# Mutating a minibinder against a Pseudomonas monooxygenase

The target was an antibiotic biosynthesis monooxygenase from Pseudomonas.

Target sequence: MIIPSAYCSTDADQPETPTHFALLIDIEVAPAQQPDIAERLGRYLEQLRELFHQAPGYLGAELRASEDGRHLLGCVHWRSREDWETTWDCGATRSELFSDSLLRLGARSIHFDSFLVAERLA

Starting binder sequence: QASEEDEEEIRRLRRKLERIKRFMQRQGISGQIIAMEIEDAIEELESPEDYREMFERAARVSKEYAEEHGVELDEDIEEILR

Structure prediction before any mutation:
């Protein structure tokens, strides 16, 4: 998805979140396990939201389930990578416990990636 | 049979995991995330092997946290984390 550059005006109007950092959690599952793993991931994201309520820079999170039942996509948004690193404190190295929980439920793979959300179209 | 020894091992490991959880709860937000993950994992474990594996992972993650943040360990938690 591309963020339209129309929100990045040269005048007084500017987008509320013109550029931000997003953490992606892509989880490959079998269709039979998707509901259980989605519930577990949803609970995890809600617990994080409660902790992050007081943390500066947290913008929100979403969880999407693929229609074919083979993927779950968690996305956590931060104002900047620095805000994420300060709050989560190199959370990638700490995700091992959470990853193990998902694998025990039957997740086939877990991929973490990160993005800078683009403000303008080419 | 093995089930009585297994139950005692599970109880010992569960107590150690609970102690690590409480230690991490007193740290910053990233420590509280680790504690939350330990609490959730305990609810899902069934076999002694699962408890041993989770304990090893939780201890390693918590020790790395303490080293990275210069957290002083009392003798009790230091012995648990090795």
């Amino acid at each position: 998805m591309i963020i339209p550059s129309a929100y990045c005006s040269t005048d007084a109007d500017q987008p509320e979140t013109p550029t931000h950092f997003a953490l992606l959690i892509d989880i490959e599952v079998a269709p039979a396990q998707q509901p259980d793993i989605a519930e577990r991931l949803g609970r995890y994201l809600e617990q994080l939201r409660e902790l992050f309520h007081q943390a500066p820079g947290y913008l929100g999170a979403e969880l999407r389930a693929s229609e074919d039942g083979r993927h779950l996509l968690g996305c956590v948004h931060w104002r900047s990578r620095e805000d994420w690193e300060t709050t989560w404190d190199c959370g990638a190295t700490r995700s091992e416990l959470f990853s193990d929980s998902l694998l025990r439920l039957g997740a086939r793979s877990i991929h973490f990636d990160s993005f800078l959300v683009a403000e303008r179209l080419a | 049979q093995a089930s009585e020894e297994d139950e005692e091992e599970i109880r010992r490991l569960r107590r150690k995991l609970e102690r690590i959880k409480r230690f991490m709860q007193r740290q910053g937000i990233s420590g509280q995330i680790i504690a939350m993950e330990i609490e959730d994992a305990i609810e899902e474990l069934e076999s002694p092997e699962d408890y041993r594996e989770m304990f090893e992972r939780a201890a390693r993650v918590s020790k790395e946290y303490a080293e990275e943040h210069g957290v002083e360990l009392d003798e009790d938690i230091e012995e648990i984390l090795r």

All structures and effects on binding described here were computed, not measured.

## Charged side chains on helices 2 and 3

The first design changed the binder's arginine 57 to phenylalanine and was predicted to weaken binding. On helix 3, Arg57 had formed salt bridges with the target's Glu96 and Asp100. The ring only grazed that patch, so it probably gave up charge pairing for little packing in return.

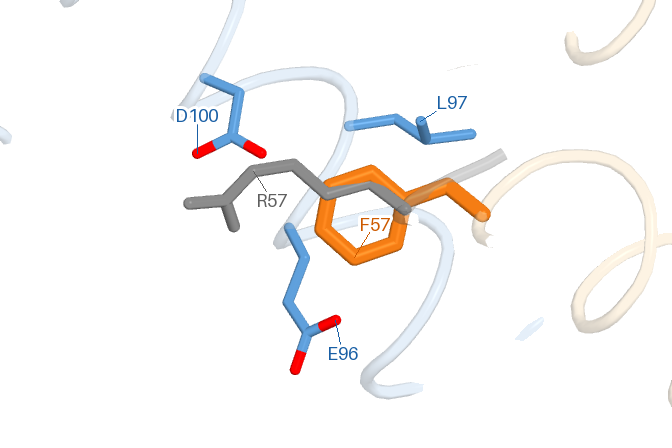
Arginine 57 (gray) to phenylalanine (orange), with the target's Glu96, Leu97 and Asp100 in blue. The close-ups each come from a single predicted structure, whose polar contacts are dashed; the text counts only contacts that most of the models share.

Glutamate 37 to aspartate, together with aspartate 50 to proline, left the ranking about the same, and the parent sequence was kept. On helix 2, the shorter Asp37 still hydrogen-bonded to the target's Tyr44 but no longer rested on Leu97 and Phe98. Pro50, on helix 3, lost a salt bridge to the target's Arg104, though the binder's Glu44 picked one up, perhaps compensating.

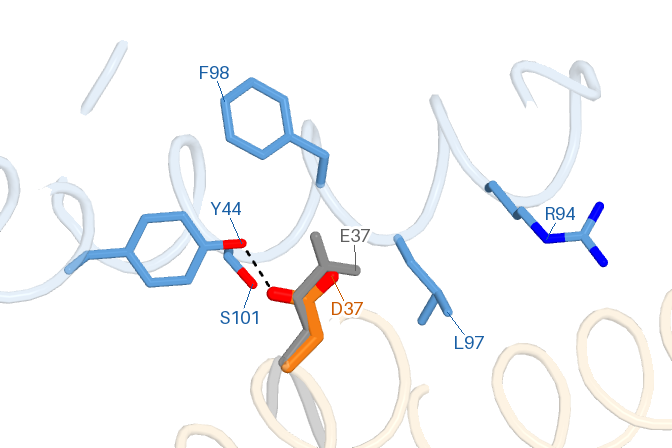
Glutamate 37 to aspartate, beside the target's Tyr44, Leu97 and Phe98.

Mutating glutamate 37 to leucine was predicted to be tolerated, with no gain to carry forward. Leucine gave up the hydrogen bond to the target's Tyr44, kept Leu97 and Phe98, and reached Trp88. Hydrophobic packing may have roughly offset the polar loss.

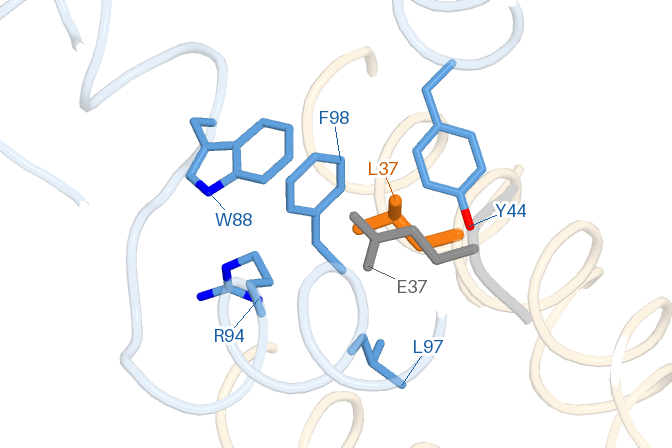
Glutamate 37 to leucine, among the target's Tyr44, Trp88, Leu97 and Phe98.

## Along the face of helix 2

A design combining isoleucine 29 to arginine with aspartate 40 to methionine ranked higher and became the parent sequence. Like isoleucine, Arg29 lay against the target's Phe52 and Thr87, but it also reached Ala55 and hydrogen-bonded to the backbone of Leu51. Met40 traded a salt bridge with the target's Arg40 for a backbone hydrogen bond and broader packing across Arg40, Arg43 and Tyr44. The binder's Glu43 now paired with that same Arg40. Either longer side chain could explain the gain.

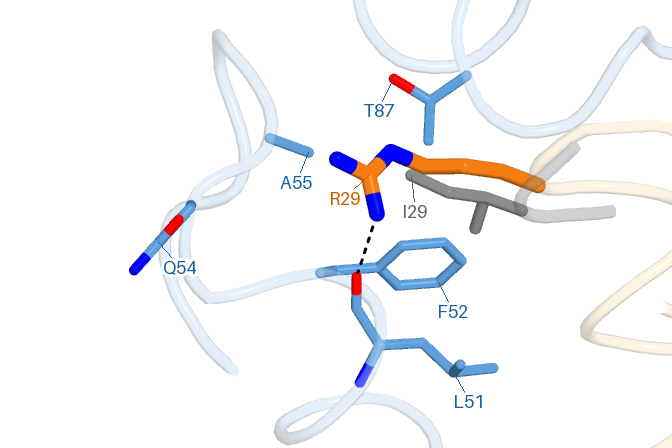
Isoleucine 29 to arginine, near the target's Leu51, Phe52, Ala55 and Thr87.

Changing methionine 36 to leucine was predicted to destabilize the complex. Methionine had spanned the target's Tyr44, Gln47, Leu48 and Leu51, and leucine lost Leu51. The longer, unbranched chain may follow this surface more easily.

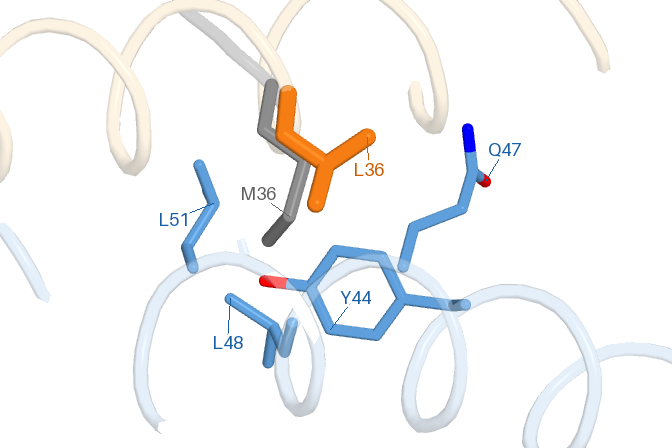
Methionine 36 to leucine, with the target's Tyr44, Gln47, Leu48 and Leu51.

Methionine 36 to histidine, paired with valine 61 to isoleucine, underperformed in silico. Of methionine's target partners, His36 retained only Gln47, while Ile61 on helix 3 kept the target's Leu97 and added Thr93. A polar ring on a largely hydrophobic patch seems the likelier cost, though it was not tested alone.

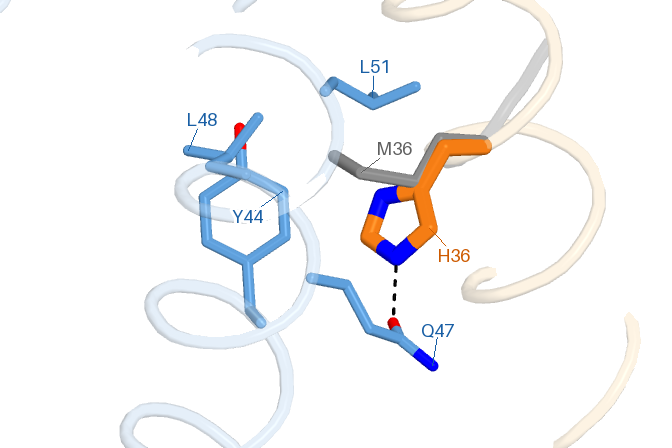
Methionine 36 to histidine, facing the target's Tyr44, Gln47, Leu48 and Leu51.

With serine 30 to glutamate and aspartate 50 to glutamate, the design ranked lower. Binder position 30 shifted from the target's Trp88 and Asp89 to Cys90 and Thr93. Glu50 lost the salt bridge to the target's Arg104, a reminder that conserving a charge need not conserve its geometry. Either change could have hurt.

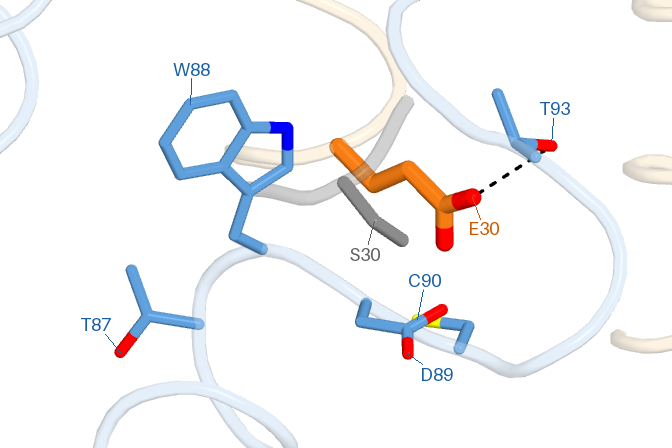
Serine 30 to glutamate, by the target's Trp88, Asp89, Cys90 and Thr93.

## Around the target's Leu97 and Arg40

Arginine 57 to leucine was predicted to strengthen binding and entered the parent sequence. The salt bridges to the target's Glu96 and Asp100 disappeared, but leucine settled against both residues and Leu97. Since phenylalanine had hardly engaged this patch in an earlier parent, close fit probably mattered more than hydrophobicity alone.

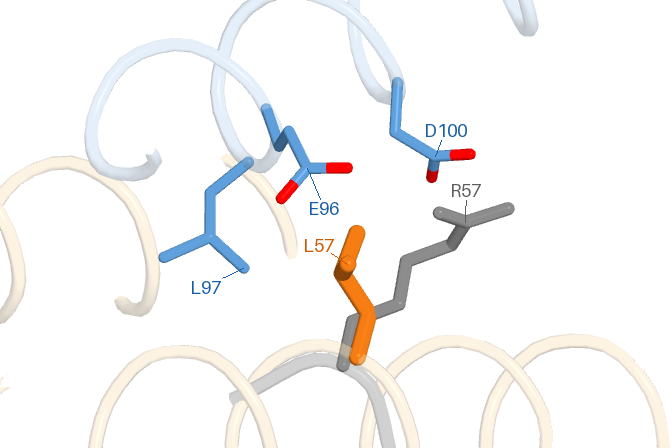
Arginine 57 to leucine, with the target's Glu96, Leu97 and Asp100.

Together, isoleucine 34 to methionine and glutamate 44 to methionine were predicted to be damaging. Met34 made firmer contact with the target's Leu97. Met44 still touched the target's Arg40 and Leu105 but could not form glutamate's salt bridge, and the binder's Met40 also lost its hold on Arg40. Those losses plausibly outweighed the new packing.

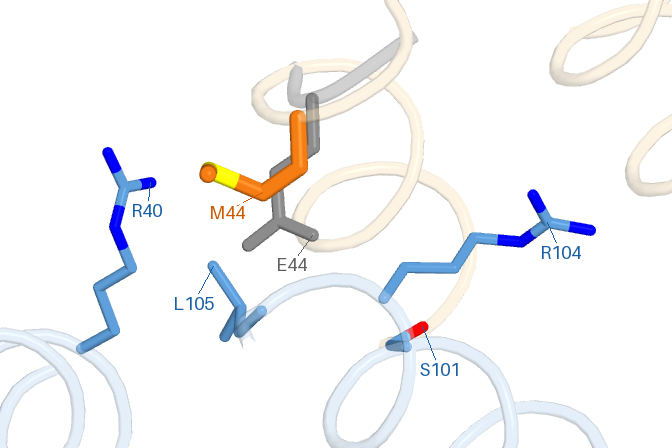
Glutamate 44 to methionine, near the target's Arg40, Ser101, Arg104 and Leu105.

Tyrosine 65 to tryptophan made little difference in silico and was not kept. Both rings on helix 3 merely brushed the target's Asp89, so the extra bulk apparently found nothing to grip.

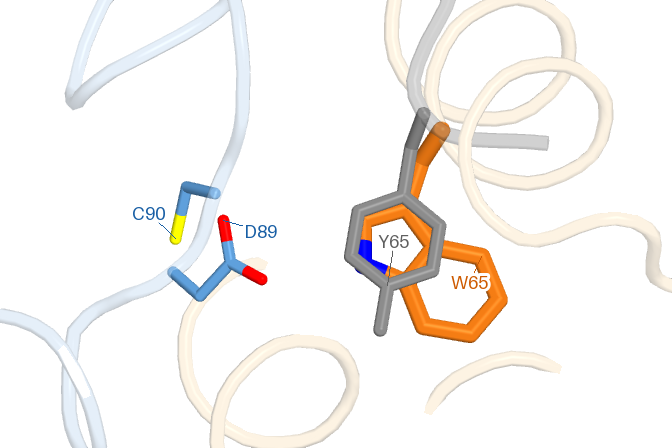
Tyrosine 65 to tryptophan, beside the target's Asp89 and Cys90.

Methionine 36 to leucine returned alongside glutamate 44 to leucine, and the pair ranked lower. This time Leu36 kept methionine's contacts and added the target's Leu51, so reach alone may not explain its earlier showing. Leu44 lost the bridge to the target's Arg40 and lay against Arg104 and Leu105. Because Leu36 had already underperformed alone, the cost of Leu44 remained uncertain.

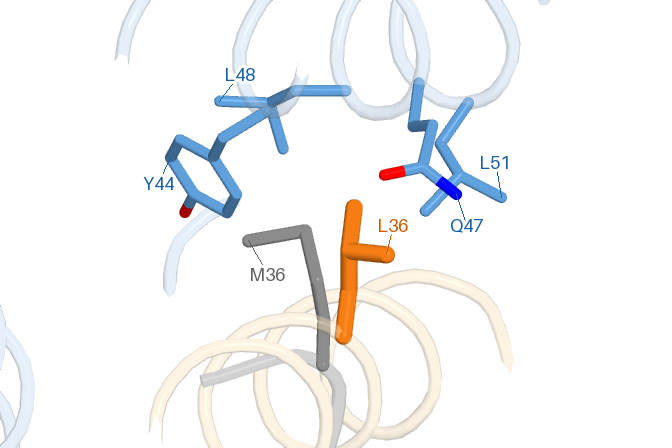
Methionine 36 to leucine, alongside the target's Tyr44, Gln47, Leu48 and Leu51.

The combination of isoleucine 38 to threonine and leucine 45 to phenylalanine was predicted to weaken binding. On helix 2, the smaller, polar Thr38 nearly lost isoleucine's contact with the target's Leu97. In the following loop, Phe45 leaned on the target's Arg104, as leucine had. Reduced hydrophobic cover over Leu97 is one possible cause.

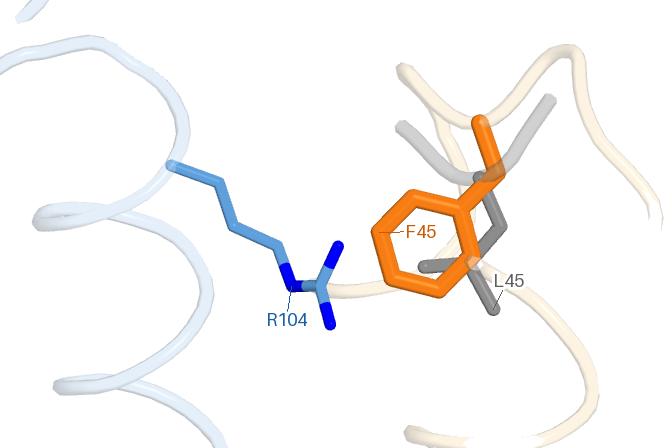
Leucine 45 to phenylalanine, next to the target's Arg104.

## The target's Trp88 pocket and neighboring loop

Mutating isoleucine 33 to phenylalanine was predicted to destabilize the complex. Ile33 had nestled among the target's Leu48, Phe52 and Trp88; the ring gained Tyr44 and Leu51 but lost Phe52. Nearby, the binder's Met36 lost the target's Leu48, and the binder's Glu37 lost its hydrogen bond to Tyr44, suggesting that the ring crowded its neighbors.

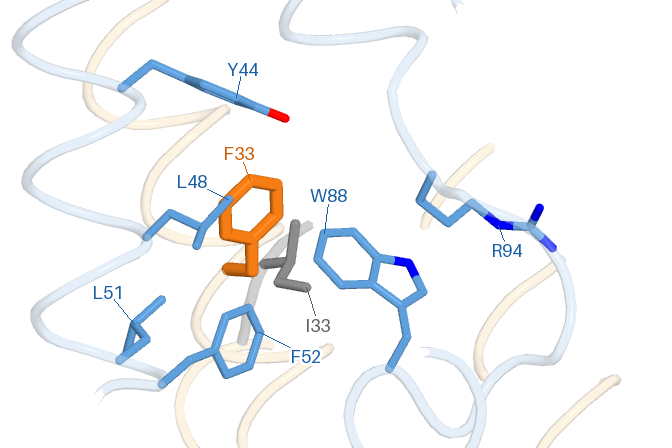
Isoleucine 33 to phenylalanine, among the target's Tyr44, Leu48, Leu51, Phe52 and Trp88.

A design carrying isoleucine 33 to valine and glutamate 68 to lysine outperformed the parent sequence in silico and replaced it. Though smaller, valine preserved the contacts with the target's Leu48, Phe52 and Trp88. On helix 3, Glu68 had only skimmed the target's Gly91, whereas Lys68 formed a salt bridge with Asp89 in that loop. Complementary charge is an appealing explanation, but neither mutation was isolated.

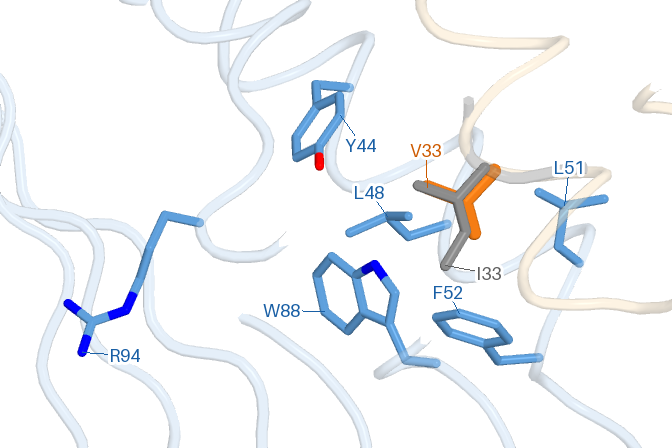
Isoleucine 33 to valine, with the target's Leu48, Phe52 and Trp88.

## Around the target's Ser101

Glutamate 44 to asparagine plus leucine 45 to tyrosine was predicted to be damaging. Glu44 had paired with the target's Arg40 and hydrogen-bonded to Ser101; the shorter, neutral asparagine did neither. Tyr45 sat more firmly against the target's Arg104, apparently without making up the difference.

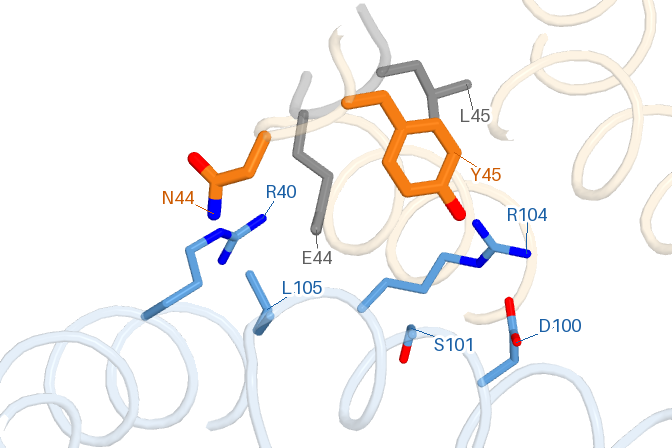
Glutamate 44 to asparagine and leucine 45 to tyrosine, near the target's Arg40, Ser101 and Arg104.

After glutamate 37 to phenylalanine and histidine 69 to tyrosine, the design ranked about level with the parent sequence, which stayed in place. Phe37 exchanged hydrogen bonds to the target's Tyr44 and Ser95 for a backbone hydrogen bond to Ser101 and added packing that included Trp88 and Leu102. Tyr69 hydrogen-bonded to the target's Asp89, where histidine had scarcely met the loop. With other contacts lost along helix 2, gains and losses may have cancelled.

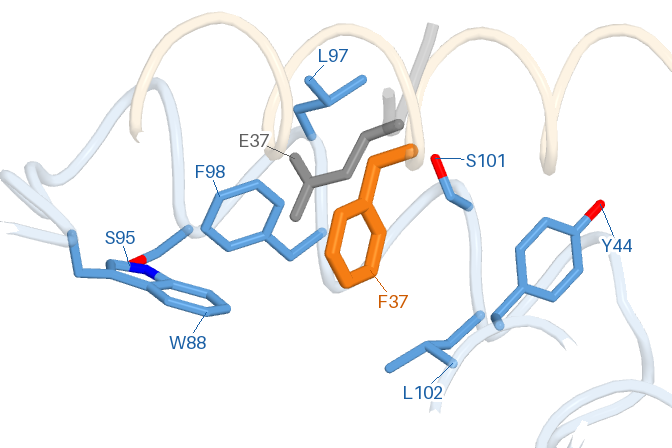
Glutamate 37 to phenylalanine, among the target's Tyr44, Trp88, Ser95, Phe98 and Ser101.

Pairing glutamate 44 to alanine with methionine 54 to leucine gave a design that ranked lower. Ala44 touched the target's Arg104 but lost the links to Arg40 and Ser101. On helix 3, Leu54 only grazed the target's Asp100, on which methionine had rested. Both shorter side chains may have contributed.

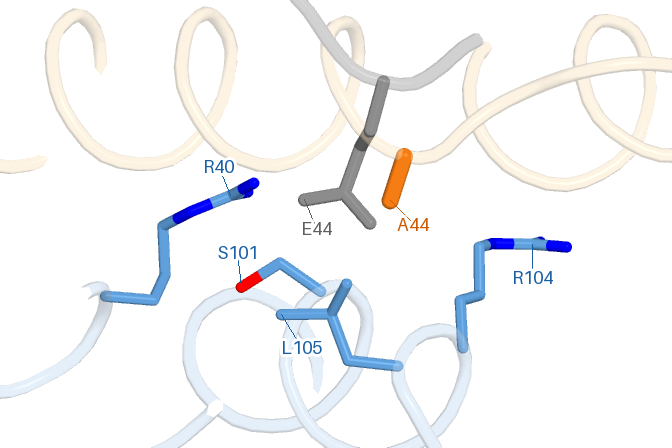
Glutamate 44 to alanine, with the target's Arg40, Ser101, Arg104 and Leu105.

## The whole interface

The best design ranked far higher than the starting binder, and its interface was predicted with confidence. It carried isoleucine 29 to arginine, isoleucine 33 to valine, aspartate 40 to methionine, arginine 57 to leucine and glutamate 68 to lysine.

Final binder sequence: QASEEDEEEIRRLRRKLERIKRFMQRQGRSGQVIAMEIEMAIEELESPEDYREMFELAARVSKEYAEKHGVELDEDIEEILR

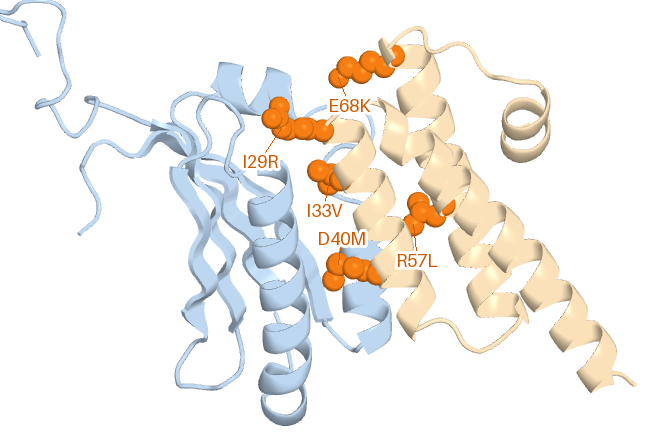
The final complex, with the target in pale blue, the binder in pale orange and the mutated side chains as orange spheres.

The predictions favor a binder whose helix 2 carries much of the interface with well-fitted hydrophobic side chains. That means a compact, branched residue at 33 for the target's Leu48, Phe52 and Trp88, and a flexible methionine at 36 along the target's Tyr44, Gln47 and Leu48. The binder's long Arg29 and Met40 were favored as a pair, while position 37 accepted acidic, aliphatic and aromatic residues. On helix 3, the predictions favor leucine at 57 against the target's Leu97 and, in company with Val33, lysine at 68 opposite the target's Asp89.

Glutamate at binder position 44 looks worth keeping for its salt bridge to the target's Arg40: every design that replaced it ranked lower, although each carried a second mutation. The clearest things to avoid, each predicted to weaken binding on its own, are phenylalanine at binder positions 33 or 57 and leucine in place of methionine at 36.